Engineer: The target is DNA polymerase subunit beta from Bacteroidota, possibly a single domain: MTTKQNILATLKLHKPELLRFGVQNVGLFGSYSRNEQSSKSDIDLLIDFVPEKENFDNYMAVYDIFENIFKNEKIEVVTKNGLSPYIGPKILNEVMYV

The starting antibody Fv, with heavy (HC) and light (LC) chains each numbered sequentially, is: VH: QVQLVQSGAEVKKPGASVKVSCKASGYDFTYSIINWMRQAPGQGLEWMGWIRVSKRKTTYADKFQGRVTFTLDTSISTAYMELSRLRSDDTAVYYCARYGLPQTYPFEYWGQGTLVTVSS VL: DVVMTQSPLSLPVTLGQPASISCRSSQSLLSRLGNNYLHWYLQKPGQSPQLLIYLASKRASGVPDRFSGSGSGTDFTLKISRVEAEDVGVYYCMQSLHTPYTFGQGTKLEIK

Computed backbone of the complex, before any changes:
């Protein structure tokens, strides 16, 4: 179980690599962003692709990057366009971008 | 355009094995997750599992654990499903499929199907 | 395993009339992030399945607006406002929240 600070620092460090695959914004939300995480918590990551690069290949490349840098953690990767209309606004208000 | 082209129909005897191929084109195969489903004649669809190409990581549905193996030849962008110790109730059309976009389009791209007939 | 139950299993419909198919799951398909991972497919005779509706209510690209999906949690419905001849086939609901991914038994839609 890691910390909010470690996650944000790691995201910032790898931001140039994420940009290669079209990620213009990346942020942390969910229990880790609120310091409410447990051993069962996912690392909840929000990514925003530039429109012309939002496709399956780029999503999976980014997912592989996250798995490699958060190897012992359970991760959830959500695109901005994949947000629920019902809770998406809450996520957008909560997210901590790097 | 994304395309999944499967190998041709097969006739097998009980106890044999079959290996179905699924050749991908129109996208970067490295980042694929290839799902396998089957459909017995006149029956519904059944998910068999998936292989994640970049990690060579497999997940098999419990029903097929121990009899199915997913493999890859990345040099020709091809995934394989091998089912062993065939029984007559393994007679089905076998499909490969992948997501279009994980958050929005599950199983948007399907292969044409491969009929495997198991009879004595 | 999540059991997906469709009704009816056979659906004869007069051309131009509405049709409705129910799908129920043994576990909630509502993710903690607010999406229902329930999808609808049509398998026309002799073809691979094709995606109609994803995330319970969103139409796939190229799907006519006479198709609509609704529901949340465990209870979902596919509606066709006016059935056309090209709509003949077997309709499946499928869940992708819990492994193994599971399909309903199918609903065969026929023109009577």
């Amino acid at each position: 179980m890691t910390t909010k600070q470690n996650i944000l620092a790691t995201l910032k460090l790898h931001k140039p690599e994420l940009l290669r695959f079209g990620v213009q914004n990346v942020g942390l939300f969910g229990s880790y962003s609120r310091n409410e995480q447990s051993s069962k918590s996912d690392i909840d990551l929000l990514i925003d692709f530039v429109p012309e690069k939002e496709n399956f290949d780029n999503y999976m490349a980014v997912y592989d990057i996250f798995e490699n840098i958060f190897k012992n953690e359970k991760i959830e990767v959500v695109t901005k366009n994949g947000l629920s209309p019902y809770i998406g606004p809450k996520i957008l208000n909560e997210v901590m971008y790097v | 355009q994304v395309q999944l082209v499967q190998s041709g129909a097969e006739v097998k005897k009980p106890g044999a094995s079959v290996k179905v191929s699924c050749k991908a084109s129109g996208y970067d195969f490295t980042y694929s997750i290839i799902n396998w489903m089957r459909q017995a004649p006149g029956q519904g669809l059944e998910w068999m599992g998936w292989i994640r190409v970049s990690k060579r990581k497999t997940t098999y549905a419990d029903k097929f654990q121990g009899r199915v193996t997913f493999t890859l030849d990345t040099s020709i962008s091809t995934a394989y499903m091998e089912l062993s110790r065939l029984r007559s109730d393994d007679t089905a059309v076998y499909y490969c499929a992948r997501y279009g976009l994980p958050q929005t389009y599950p199983f948007e791209y399907w292969g044409q199907g491969t009929l495997v007939t198991v009879s004595s | 395993d999540v059991v997906m139950t469709q009704s009816p299993l056979s659906l004869p419909v007069t051309l131009g009339q509405p049709a409705s198919i129910s799908c129920r799951s043994s576990q909630s398909l509502l993710s903690r992030l607010g999406n229902n991972y329930l999808h609808w497919y049509l398998q026309k005779p002799g073809q691979s399945p094709q995606l109609l509706i994803y995330l319970a209510s969103k139409r796939a690209s190229g799907v006519p607006d006479r198709f609509s999906g609704s529901g949340s949690g465990t209870d979902f419905t596919l509606k066709i406002s006016r059935v056309e001849a090209e709509d003949v086939g077997v309709y499946y609901c499928m869940q992708s929240l819990h492994t193994p991914y599971t399909f309903g038994q199918g609903t065969k839609l026929e023109i009577k």

Analyst: All structures and binding outcomes here are predicted by computation, not measured.

Engineer: The first trial makes HC Y31K and Y99L. HC Y31 rests on target D57, M60 and A61, and HC Y99 on target F56. Would this variant bind less well than the starting baseline?

Analyst: Yes, far less well by prediction. No reliable pose emerges. Losing aromatic packing is a plausible cause, but the mutations cannot be judged separately.

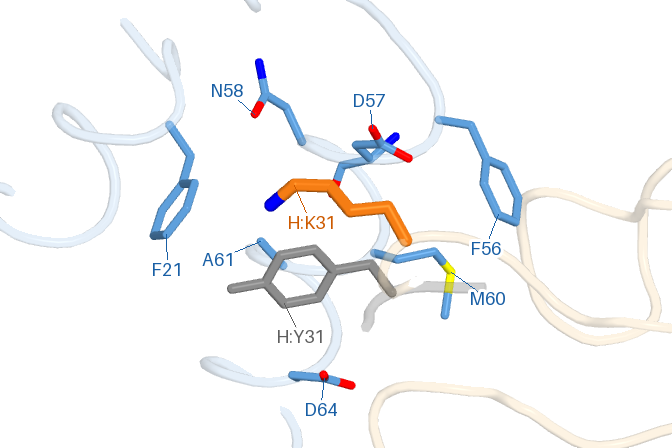
HC Y31K overlaid on the earlier pose near target D57, M60 and A61, with the old side chain gray, the new orange and target residues blue. Each close-up shows one of several predicted models, with close polar atoms joined by dashes; the discussion ignores those that don't recur across predictions.

Engineer: Next come HC Y31W, HC R98L and LC G34A. HC R98 forms a salt bridge with target D57, and the LC G34 backbone hydrogen-bonds to target S84. Do these compromise recognition?

Analyst: Yes, predicted recognition suffers badly, and the complex is unresolved. Tryptophan keeps a ring, but leucine cannot pair with an aspartate, which may contribute.

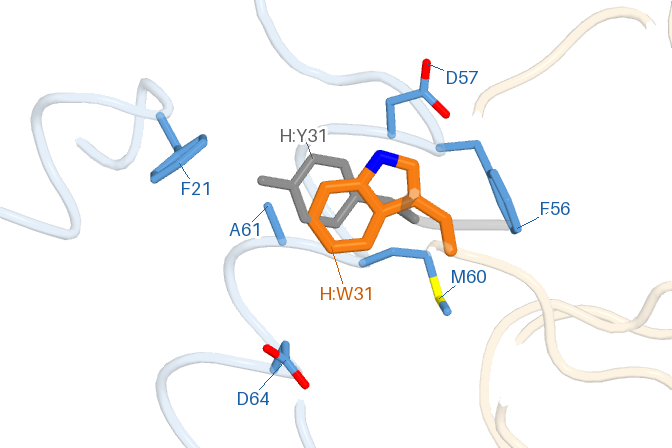
HC Y31W beside target D57, M60 and A61.

Engineer: HC Y27 lies against target D57, while HC L101 grazes target E54, N55 and F56. Is binding diminished with HC Y27W and L101A?

Analyst: No, predicted binding is about the same, and the baseline stays. The tryptophan only brushes D57 and the alanine F56, suggesting that neither original side chain is essential.

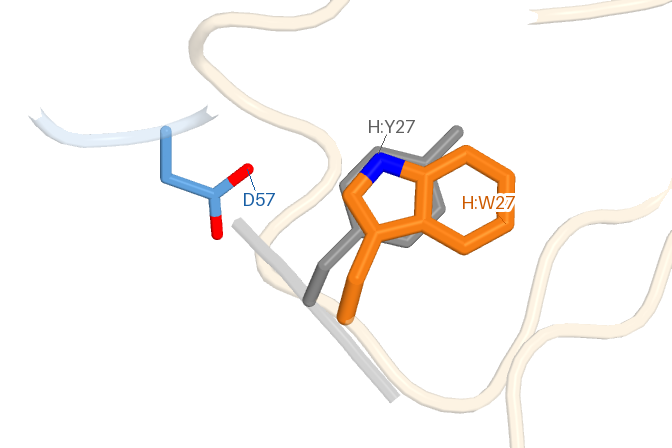
HC Y27W beside target D57.

Engineer: LC L33 sits against target F29, E76 and I87, whereas LC S96 has no stable contact. Would LC L33Y with S96A bind less well?

Analyst: No, it is predicted to bind better and becomes the baseline. LC Y33 packs against target F29 and V78, and hydrogen-bonds to D44 and, through its backbone, S84. Tyrosine may suit this partly hydrophobic, partly acidic patch, though LC A96, still out of contact, could act indirectly. HC Y105 replaces HC P102 on target F56, and HC Q103 loses its hydrogen bonds to target Y59 and V77.

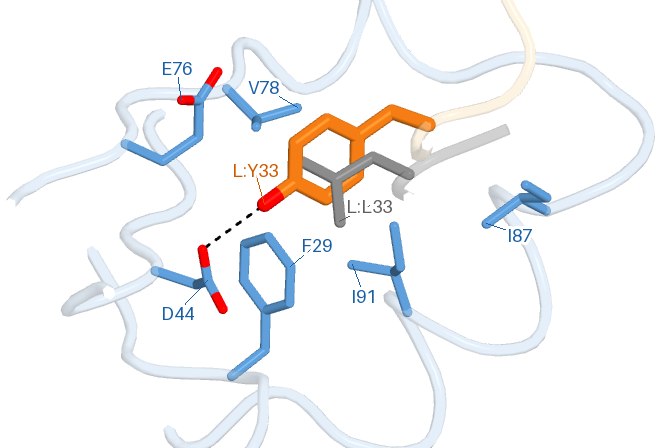
LC L33Y among target F29, D44, E76 and V78.

Engineer: Now take HC Y31V, I33Y, R98H and L101A. HC Y31 and R98 both engage target D57, HC I33 meets target F56 and M60, and HC L101 skims F56. Is recognition compromised?

Analyst: Yes, severely in the prediction, with no dependable pose. Valine removes a ring, tyrosine adds bulk and histidine is mostly uncharged, so several causes are possible.

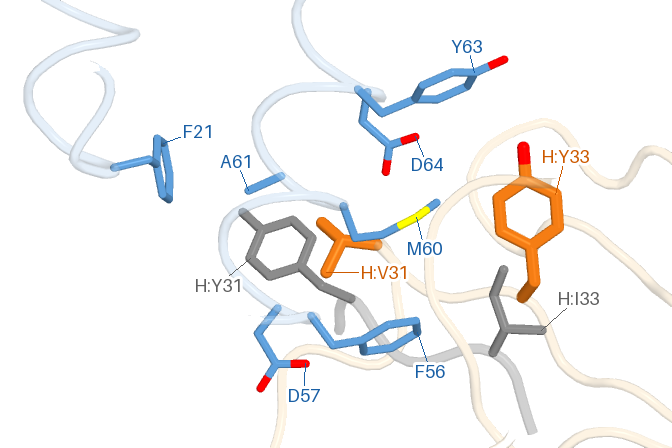
HC Y31V and I33Y near target F56, D57 and M60.

Engineer: HC Y99 leans on target F56, and HC G100 shares a backbone hydrogen bond with it. Is binding diminished with HC Y99F and G100S?

Analyst: No, predicted binding is enhanced, and both join the baseline. HC F99 keeps the packing, so the hydroxyl seems dispensable, while HC S100 only grazes F56. LC Y33 gains contact with target I91 and a backbone-to-backbone hydrogen bond with S84, so the benefit may be indirect.

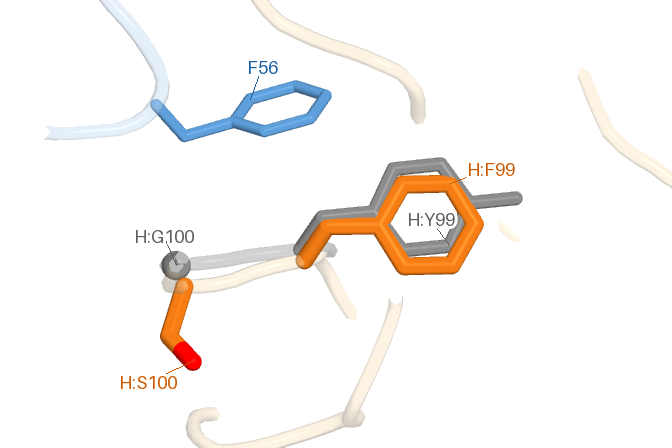
HC Y99F and G100S beside target F56.

Engineer: The next trial reverts HC F99Y, LC Y33L and LC A96S, and adds LC K58N. HC F99 touches target F56, and LC Y33 spans target F29, E76, V78, L83, S84 and I91. The others lack lasting contacts. Would it bind less well?

Analyst: No, it is expected to bind about as well, so the baseline holds. HC Y99 keeps target F56, while LC L33 retains only target F29 and E76. New contacts may compensate: HC Y27 and D28 reach target D57, and HC P102 reaches target T79.

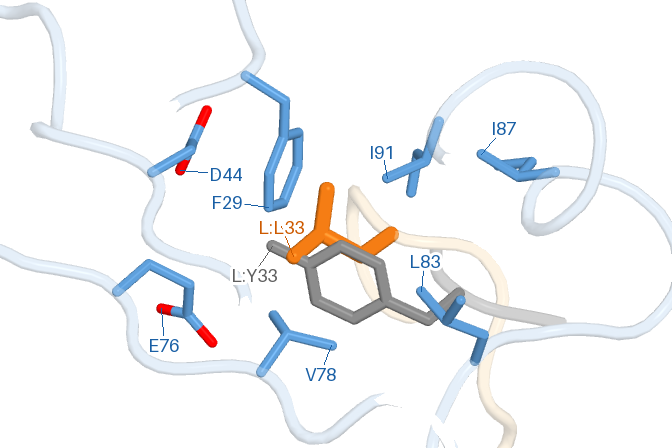
LC Y33L among target F29, E76, V78 and I91.

Engineer: HC S100 lightly touches target F56, and LC R32 forms salt bridges with target D42 and D44. Do HC S100G and LC R32K compromise recognition?

Analyst: No, modelled recognition is essentially unaffected, and neither is kept. Glycine restores the backbone bond with F56, and lysine pairs with target E76. This acidic cluster apparently accepts either positive side chain.

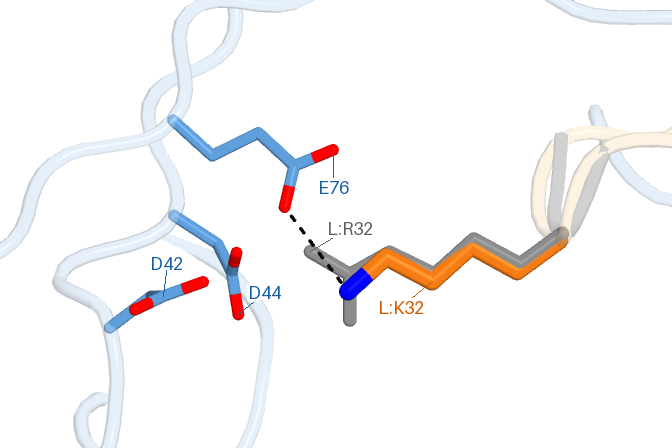
LC R32K near target D42, D44 and E76.

Engineer: HC Y27 now only skims target D57, while LC Y33 packs broadly and bonds to target S84 through its backbone. Is binding diminished with HC Y27E and LC Y33P?

Analyst: Yes, predicted binding falls sharply, leaving no trustworthy pose. Proline lacks both the aromatic ring and a backbone hydrogen donor, and glutamate could repel D57. Either might be responsible.

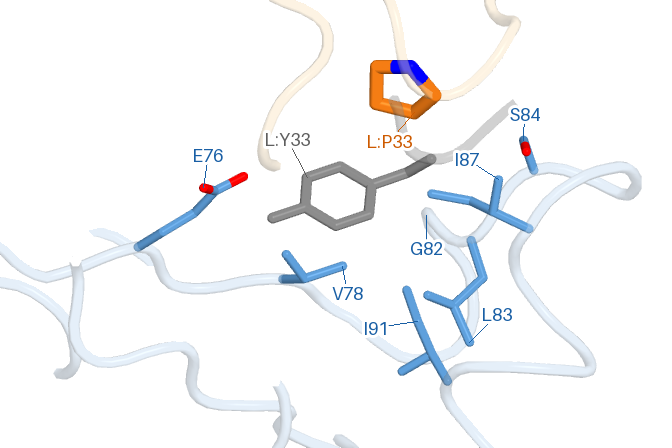
LC Y33P near target V78, L83, S84 and I91.

Engineer: HC Y31, I33 and F99 together cover target F56, D57, M60 and A61. Would a variant with HC Y31I, I33G and F99W bind less well?

Analyst: Yes, much less well by prediction. HC I31 meets target N55 and the D57 backbone, HC G33 scarcely reaches target F56, and HC W99 stays on it. HC R52 trades target E67 for D57, HC R98 loses its salt bridge, and HC S54 lets go of target D64. The altered side-chain sizes seem to shift the heavy chain across this helix.

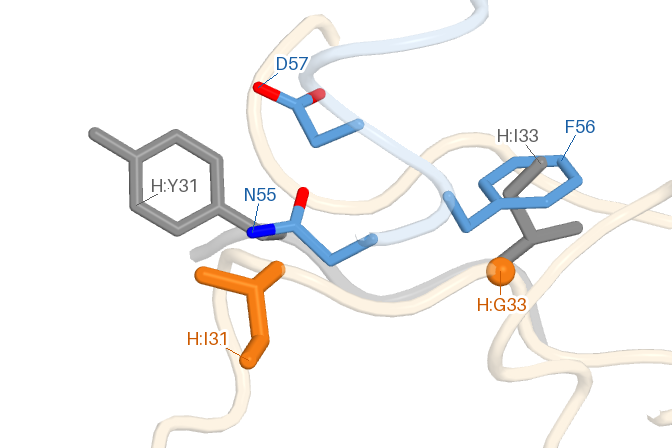
HC Y31I and I33G near target N55, F56 and D57, with the old binder overlaid on the new pose.

Engineer: HC S100G and LC R32K return alongside LC G34E and N35L. LC G34 brushes target S84 and I87, and LC N35 hydrogen-bonds to the target G82 backbone. Does this compromise recognition?

Analyst: Yes, predicted recognition is far worse. LC K32 keeps both salt bridges, LC E34 presses on target I87, and LC L35 rests on target S84 without the G82 bond. HC P102 and Q103 also lose packing. Since the returning pair is tolerated alone, G34E, N35L or both are the likely cause.

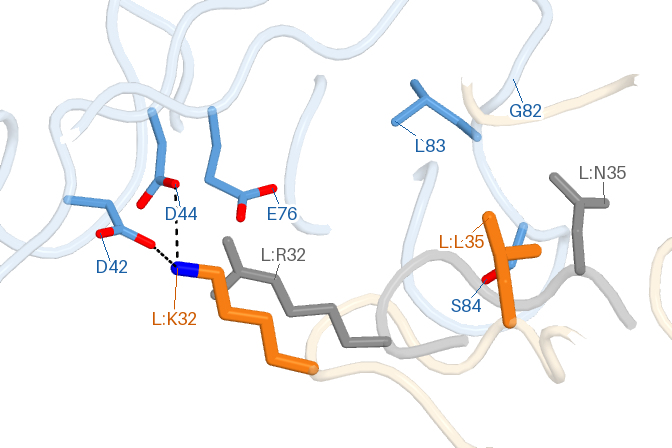
LC R32K and N35L near target D42, D44, G82 and S84.

Engineer: Suppose LC N35 stays, and HC F99Y, at the target F56 contact, accompanies HC S100G, LC R32K and LC G34E. Is binding diminished?

Analyst: Yes, computed binding is greatly diminished, and no pose is convincing. The other mutations are tolerated in earlier trials, so suspicion falls on LC G34E. Glutamate may crowd target S84 and I87 or distort a loop that needs glycine.

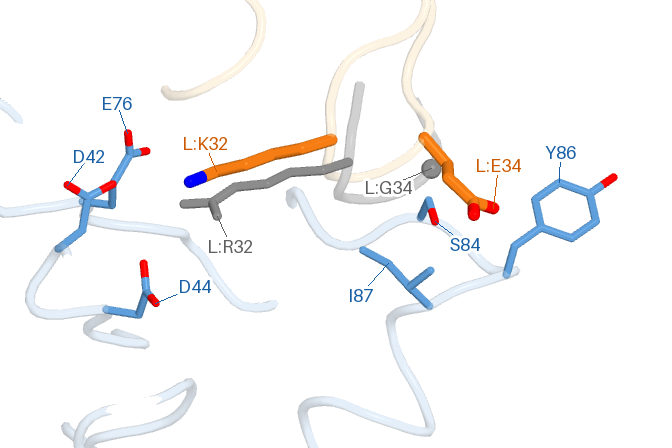
LC R32K and G34E near target D44, S84 and I87.

Engineer: Next are HC S32T, LC S31N and LC R32K. Neither serine has a steady contact, and the arginine pairs with target D42 and D44. Would this bind less well?

Analyst: No, it is predicted to bind better and becomes the baseline. LC K32 switches to target E76, while the other two remain out of contact. That switch brings no gain alongside HC S100G, so the contacts do not explain the improvement.

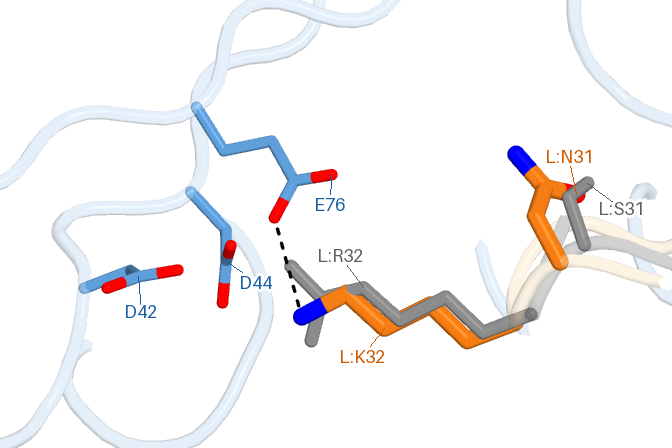
LC R32K and S31N with target D42, D44 and E76.

Engineer: HC I33 sits on target F56 and M60, and LC Y101 has no stable target contact. Do HC I33L and LC Y101R compromise recognition?

Analyst: Yes, modelled recognition drops steeply. Neither new residue holds the target. HC Y31 loses target D57, and HC F99 and S100 lose target F56, although LC K32 and Y33 pick up target D44. The heavy-chain loops may be displaced by either mutation.

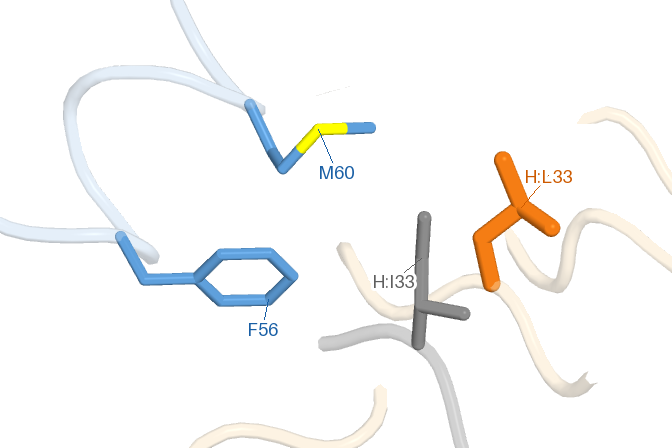
HC I33L with target F56 and M60.

Engineer: HC I33L now comes with HC P106A, LC N36Y and LC K58N. Of those added positions, only LC K58 touches the target, faintly at N81. Is binding diminished?

Analyst: No, predicted binding is enhanced, and all four are kept. HC L33 packs against target F56 and M60, which points to LC Y101R, or its pairing with leucine, as the previous problem. The other new residues make no steady contact. HC Q103 bonds to the target V77 backbone, LC K32 packs against target E76, and HC Y105 leaves target F56. Loop adjustment may help, but no single mutation earns the credit.

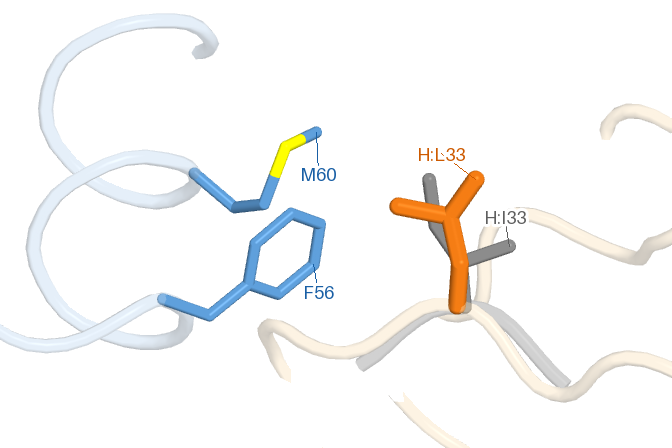
HC I33L beside target F56 and M60.

Engineer: Which design is best overall?

Analyst: This latest baseline, predicted to bind far better than the start: VH: QVQLVQSGAEVKKPGASVKVSCKASGYDFTYTLINWMRQAPGQGLEWMGWIRVSKRKTTYADKFQGRVTFTLDTSISTAYMELSRLRSDDTAVYYCARFSLPQTYAFEYWGQGTLVTVSS VL: DVVMTQSPLSLPVTLGQPASISCRSSQSLLNKYGNYYLHWYLQKPGQSPQLLIYLASNRASGVPDRFSGSGSGTDFTLKISRVEAEDVGVYYCMQALHTPYTFGQGTKLEIK

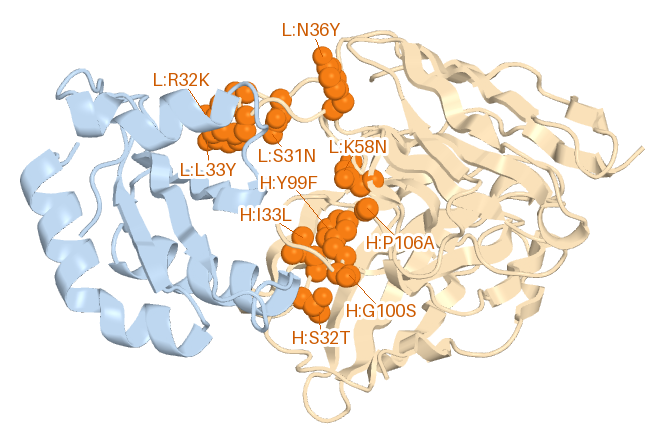
The whole final complex, with the target pale blue, the binder pale orange and side chains that differ from the start as orange spheres.

Engineer: What does this target want from a binder?

Analyst: The predictions favor hydrophobic packing flanked by positive charges. HC Y31, a branched aliphatic residue at HC 33 and phenylalanine or tyrosine at HC 99 cover the target helix around F56 and M60. HC R98 pairs with target D57, and HC R52 with target D64 and E67, supported by HC S54. HC P102 and Q103 meet target Y59, with the glutamine also hydrogen-bonding to the strand at V77 and T79.

On the light chain, they favor lysine or arginine at LC 32 for the acidic cluster, tyrosine or leucine at LC 33 against target F29, glycine at LC 34, and asparagine at LC 35 for the target G82 backbone.

They disfavor replacing HC Y31 or R98, glycine or tyrosine at HC 33, proline at LC 33, glutamate at LC 34 and arginine at LC 101. Each of these warnings is inferred from combined mutations.